# Mutating a minibinder against a Csx3 family protein

The target, a CRISPR-associated protein of the Csx3 family: MTTYKIELEGDVMKVNFGEPAQNDQIVRDVAARLEEMTETGELKGGVLLKINGPASLPVACVLTHKVAHIYGAISVFDPKIGKYVICITHNPAYKVGDLID

The starting design, an 80-residue minibinder: SEEEKDEKDKAEYDQIFIMFEYYYDGLDEDEEAEKLKKEFLSIYKDLKKNNRKFSEKEKTKKTKRMREIIEKVKEKLANQ

Co-folded model of the target and the binder:
């Protein structure tokens, strides 16, 4: 029944498609899931988040938006580079475009 | 409805396609990788164009093969 799967293990948020749906439904479900994770204490924030897995562009946008204010920096895995790319940062230790493992 | 089913099927195919692209993008291209890509795209295009002509059993067989190709790409990526 889940249209998008989100599993947080340490600082890595593993993501993948679930039940087939159009992006408008998936975006709504992702927003609701992330709010639930915040309410239960599963999504606590921290210095850096590493997002790893496939997403459409609308899904990537809602995913990063919902977590941007609770982490010092947000990074997304790029399989071509083989590293995480810093996409959003509020922490002077990280610059947009930095590559990390 | 038949239209709703067709749209849901195509949404699934597009999600499988995004998954393929995600992993394939990291793969060094060689002869095996090219063959995997050609087979994947052939199945994907056939499903997108001719979805209503296939039985549910045929659709499942084709999507299963696309997912198997993704697993082969992932395995190959892990070894490079």
């Amino acid at each position: 029944m889940t249209t998008y799967k989100i599993e947080l293990e340490g600082d890595v948020m593993k993501v993948n498609f679930g039940e087939p749906a159009q992006n408008d439904q998936i975006v709504r479900d992702v927003a609701a899931r992330l709010e639930e994770m915040t309410e239960t204490g599963e999504l606590k924030g921290g210095v850096l988040l590493k997002i790893n897995g496939p997403a459409s562009l609308p899904v990537a946008c809602v995913l990063t938006h919902k977590v941007a204010h609770i982490y010092g920096a947000i990074s997304v895995f790029d399989p071509k580079i083989g590293k995480y790319v810093i996409c959003i940062t509020h922490n002077p230790a990280y610059k947009v475009g930095d590559l990390i493992d | 409805s038949e239209e709703e089913k067709d749209e849901k099927d195509k949404a699934e195919y597009d999600q499988i396609f995004i998954m393929f692209e995600y992993y394939y993008d990291g793969l060094d291209e060689d002869e095996e990788a090219e063959k995997l890509k050609k087979e994947f795209l052939s199945i994907y295009k056939d499903l997108k164009k001719n979805n209503r002509k296939f039985s549910e059993k045929e659709k499942t067989k084709k999507t299963k093969r696309m997912r198997e190709i993704i697993e082969k790409v992932k395995e190959k990526l892990a070894n490079q």

The binder laid its first helix across a site made largely of loops and strands. Target F17 sat in the middle, against binder Q15, I18 and M19. On one side was the target loop holding P20, A21 and Q22. On the other, target N52, G53, P54 and P79 gathered around binder Y22.

All structures and effects on binding here were computed from a model's assessment of the interface, and none was measured. Each mutant was compared with the parent sequence, meaning the best design up to that point.

## 1. Y22->N

Binder Y22 rested against target G53, P54 and P79, and hydrogen bonded to N52 and the G53 backbone. With asparagine in its place, predicted affinity fell sharply. No reliable bound arrangement emerged, perhaps because a short polar side chain could not cover the prolines as a ring did.

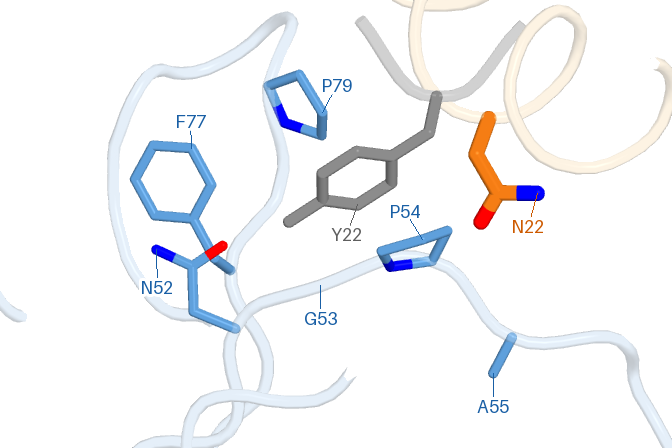
Binder Y22->N, with the old side chain in gray, the new one in orange, and target residues including N52, P54 and P79 in blue. Only one of the repeated predictions is pictured each time, with dashes for its possible hydrogen bonds; the text counts only contacts that most of the models share.

## 2. Q15->W

Binder Q15 leaned on target F17 and hydrogen bonded to the backbone of A21. The tryptophan mutant ranked lower. It kept both interactions and reached target N23, I26 and S56, while binder K8 settled onto target P20. These contacts did not explain the loss, but they showed that touching more of the target need not help.

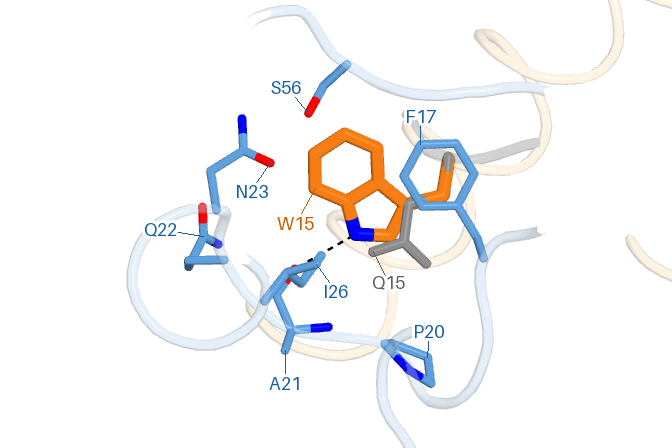
Binder Q15->W among target F17, A21, N23, I26 and S56.

## 3. Q15->R

The same glutamine, next to target F17 and A21, was changed to arginine. This was predicted to weaken binding greatly, and the binder's placement became uncertain. Together with the tryptophan result, that suggested the spot suited a modestly sized, neutral side chain.

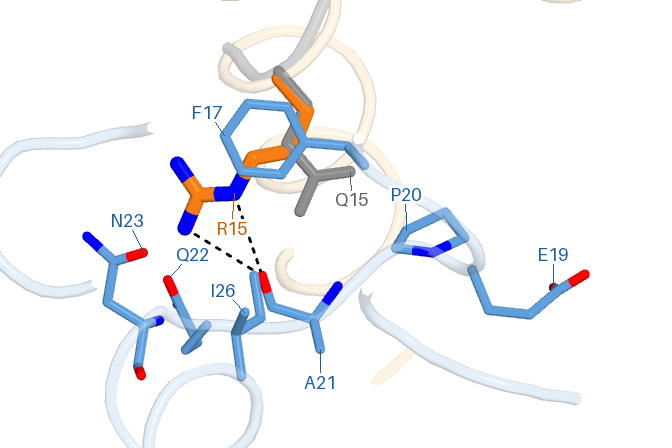
Binder Q15->R near target F17, E19, A21 and N23.

## 4. K8->F

Binder K8, which only grazed target P20, became phenylalanine. Predicted affinity rose substantially, and this mutant became the parent sequence. The new ring lay against P20, binder A11 gained contact with target Q22, and binder D25 no longer sat close to the like charge of target D78. Aromatic rings pair well with proline's nonpolar ring, which probably drove the gain.

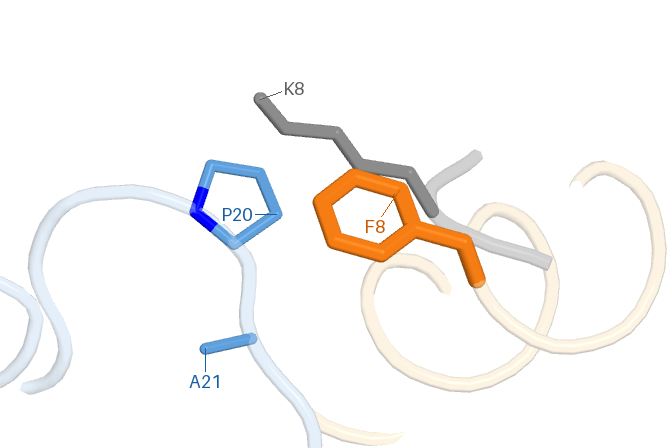
Binder K8->F beside target P20 and A21.

## 5. A11->F/I18->E

Binder A11 touched target Q22, while binder I18 sat against target F17 and S56. Changing them to phenylalanine and glutamate was computed to be highly unfavorable, and left no dependable model of the complex. Crowding at position 11 or a charge beside target F17 could have been responsible, but neither mutation was tried alone.

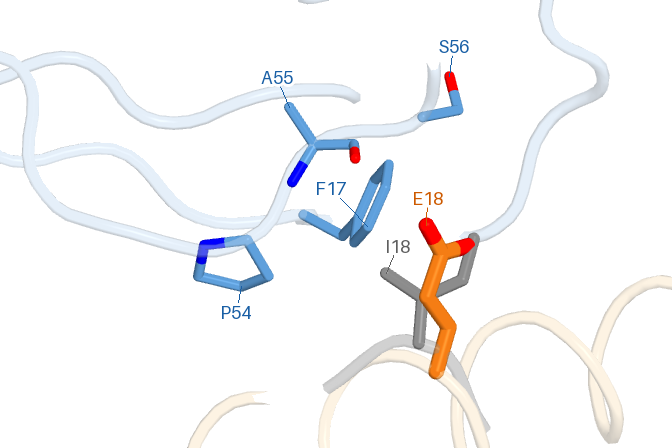
Binder I18->E with target F17, P54, A55 and S56.

## 6. I18->H/M19->H

Histidines replaced binder I18 and M19, which shared target F17 and reached S56 and P54, respectively. The mutant ranked far lower, and the binder could not be placed with confidence. More polar side chains were plausibly a poor match for this hydrophobic patch, though the pair left each mutation's share unclear.

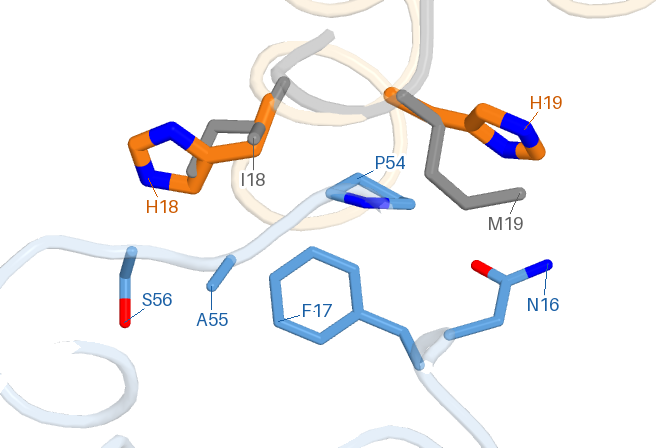
Binder I18->H/M19->H around target F17, P54 and S56.

## 7. E12->F/Y22->L

This mutant altered binder E12, which lay on target P20, and binder Y22, with its contacts to target N52, G53, P54 and P79. Predicted affinity decreased steeply. There was no trustworthy structure to inspect. Losing the ring at position 22 was one possible cause, but the bulkier residue at 12 may also have mattered.

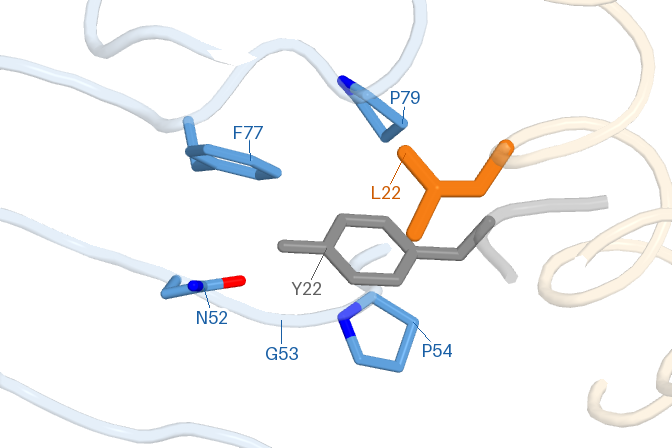
Binder Y22->L near target N52, G53, P54 and P79.

## 8. Y22->F

Phenylalanine removed just the hydroxyl from binder Y22, the residue that hydrogen bonded to target N52 and G53. The mutation was predicted to strengthen binding, and it joined K8->F in the parent sequence. The hydrogen bonds disappeared, yet the ring nestled against target N52, G53, P54 and P79. Burying a hydroxyl costs it its bonds to water, and its bonds to the target may not have repaid that cost.

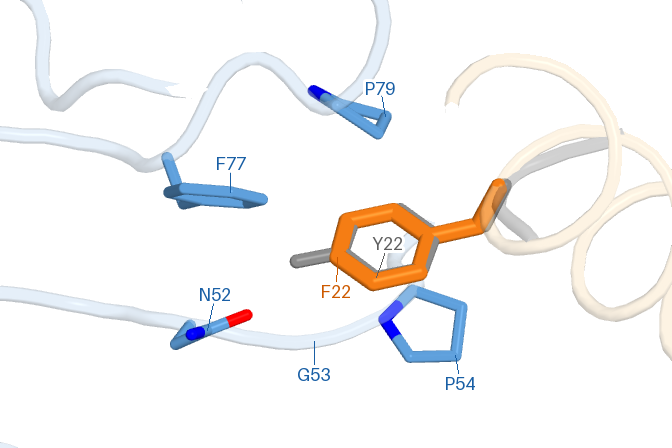
Binder Y22->F amid target N52, G53, P54, F77 and P79.

## 9. I43->L

Binder I43, in the second helix, had no lasting contact with the target. Leucine left predicted affinity about the same and was not kept. It made no stable contact either, as might be expected of a conservative swap away from the interface.

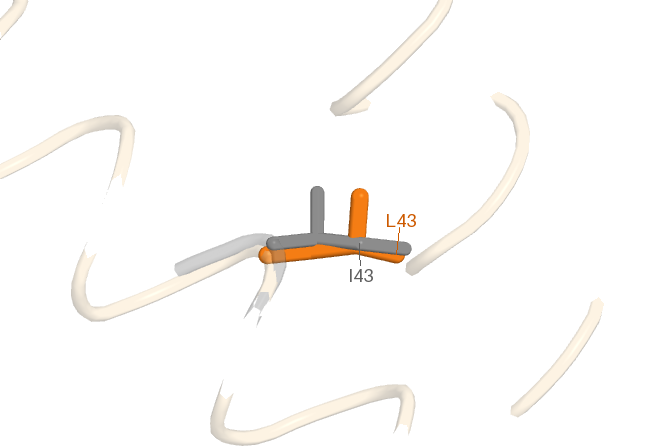
Binder I43->L, with no target residue near enough to be drawn.

## 10. E7->L

Leucine replaced binder E7, which just brushed target Q22. The mutant ranked about level with the parent sequence, which stayed as it was. Leucine's contact with Q22 was equally faint, so the hydrophobic side chain apparently found little to cover.

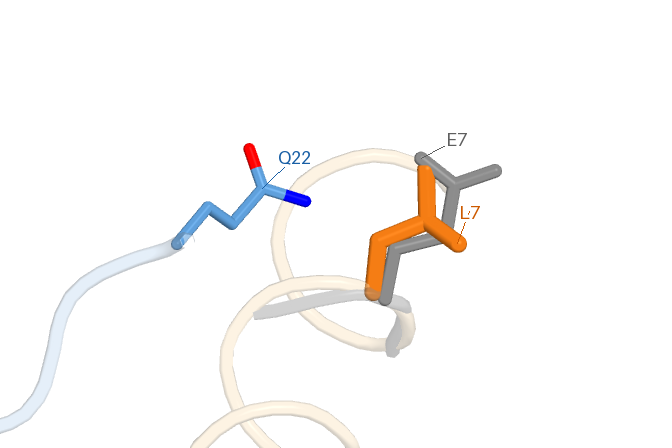
Binder E7->L next to target Q22.

## 11. F8->S

Binder F8, the ring on target P20, was cut back to serine. Predicted affinity fell. Serine only skimmed target Q22, and binder A11 lost its contact with that residue. This supported the idea that the ring held this end of the helix against the loop better than either lysine or serine.

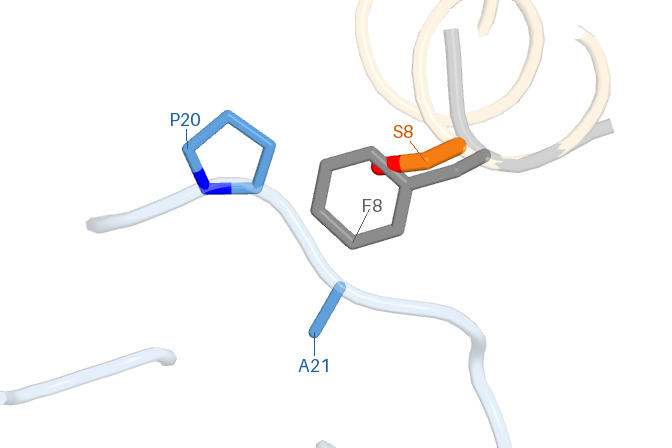
Binder F8->S by target P20 and A21.

## 12. M19->H

Binder M19, spanning target F17 and P54, was now mutated alone. Histidine was computed to be strongly unfavorable. It kept P54 but lost F17, and binder A11, F22 and D25 lost contact with target Q22, N52 and P79, respectively. Flexible, nonpolar methionine seemed to help seat the whole helix. Its loss could have sufficed to sink the earlier double histidine mutant, although I18->H was not thereby shown to be harmless.

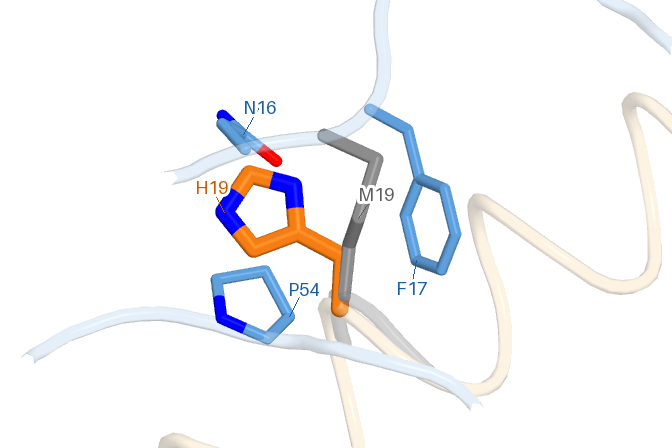
Binder M19->H with target N16, F17 and P54.

## 13. E12->M

Methionine took the place of binder E12, which rested on target P20. The result was a decrease in predicted affinity. Methionine rested on P20 too, so the contacts offered no explanation.

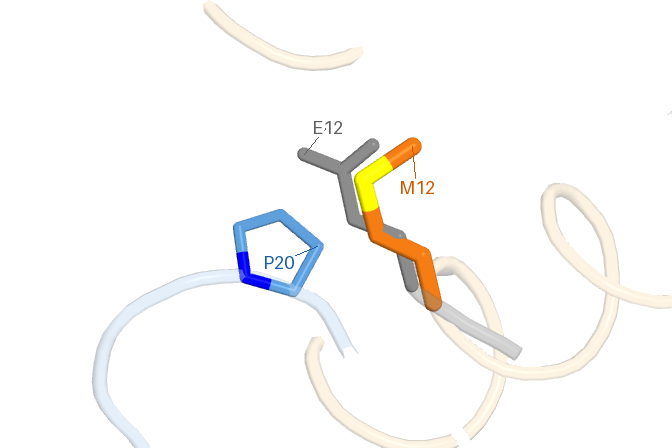
Binder E12->M alongside target P20.

## 14. E7->D/L41->K

Binder E7 scarcely reached target Q22, and binder L41, in the second helix, had no persistent target contact. With aspartate and lysine there, the mutant ranked higher, and both mutations entered the parent sequence. Neither position changed its own contacts, but binder F8 now reached target A21 as well as P20. A small shift of the helix may have helped, though neither mutation could be credited alone.

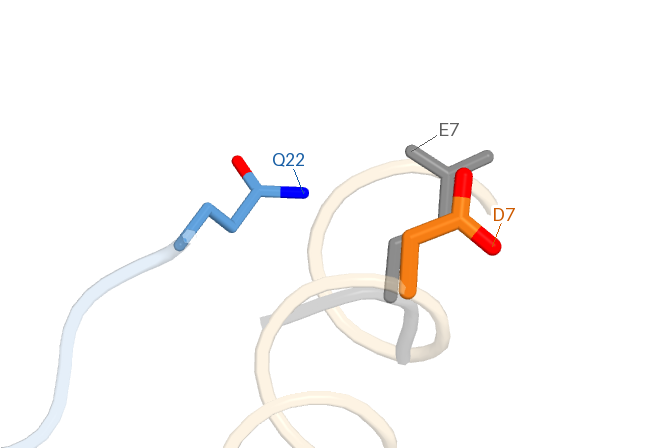
Binder E7->D near target Q22.

## 15. F22->L

Binder F22, set against target N52, G53, P54 and P79, became leucine. A large fall in predicted affinity followed. Leucine retained G53, P54 and P79 but lost N52. Elsewhere, binder F8 and A11 slipped off target A21 and Q22, a hydrogen bond from binder Y23 to target N16 vanished, and binder D25 again approached the negative charge of target D78. Hydrophobicity alone appeared insufficient, and a flat aromatic ring was probably needed to position the helix.

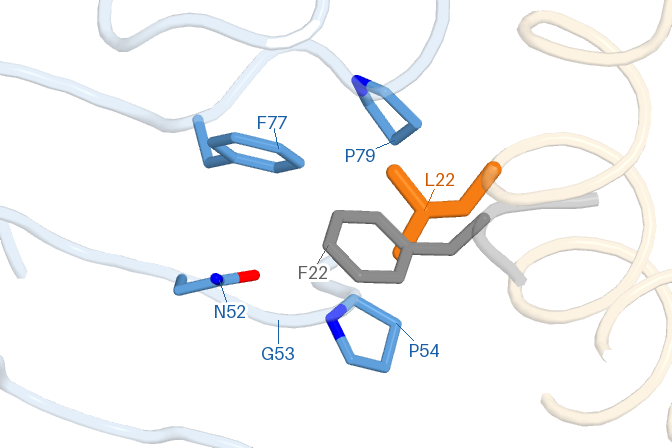
Binder F22->L among target N52, G53, P54 and P79.

## 16. R67->Y

Binder R67, in the third helix, made no consistent contact with the target. Tyrosine there was predicted to weaken binding. It formed no steady contact of its own, but the hydrogen bond between binder Y23 and target N16 was lost. The effect was presumably indirect, by a route the contacts did not reveal.

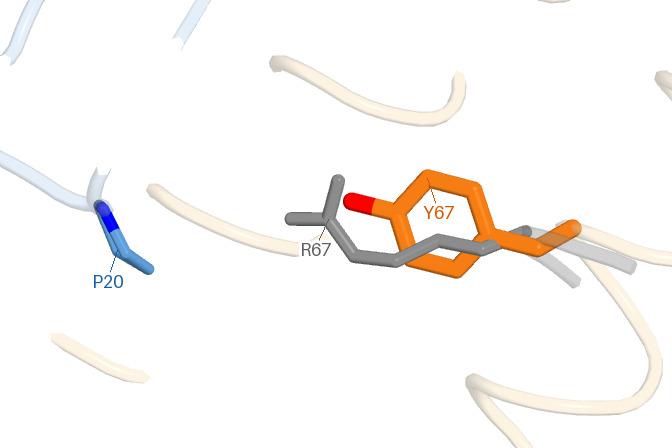
Binder R67->Y with target P20.

## What this target wants from a binder

The best design carried E7->D/K8->F/Y22->F/L41->K. It ranked far higher than the starting design, and its interface was predicted with confidence.

Its sequence: SEEEKDDFDKAEYDQIFIMFEFYYDGLDEDEEAEKLKKEFKSIYKDLKKNNRKFSEKEKTKKTKRMREIIEKVKEKLANQ

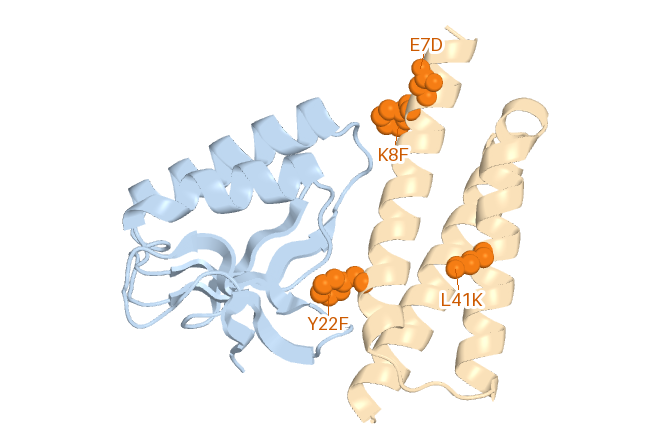
The final complex, with the target in pale blue, the binder in pale orange, and the side chains that differ from the start as orange spheres.

The predictions favored a helix with an aromatic ring toward each end of its binding face. At binder position 8, phenylalanine on target P20 and A21 was preferred to lysine or serine. At binder position 22, against target N52, G53, P54 and P79, phenylalanine beat tyrosine, while leucine and asparagine did far worse.

Between those rings, the predictions favored keeping the starting residues around target F17: neutral Q15 with its hydrogen bond to the target backbone, and nonpolar I18 and M19. The evidence for I18, as for the small A11 by target Q22, came only from double mutants. Binder E12 was preferred to methionine on target P20. Binder Y23 bonded to target N16 and binder D25 lay against target P79 and K80, but neither was mutated.

By these predictions, the changes to avoid were removing either aromatic ring, putting tryptophan or arginine at position 15, and making the hydrophobic center more polar, particularly at position 19.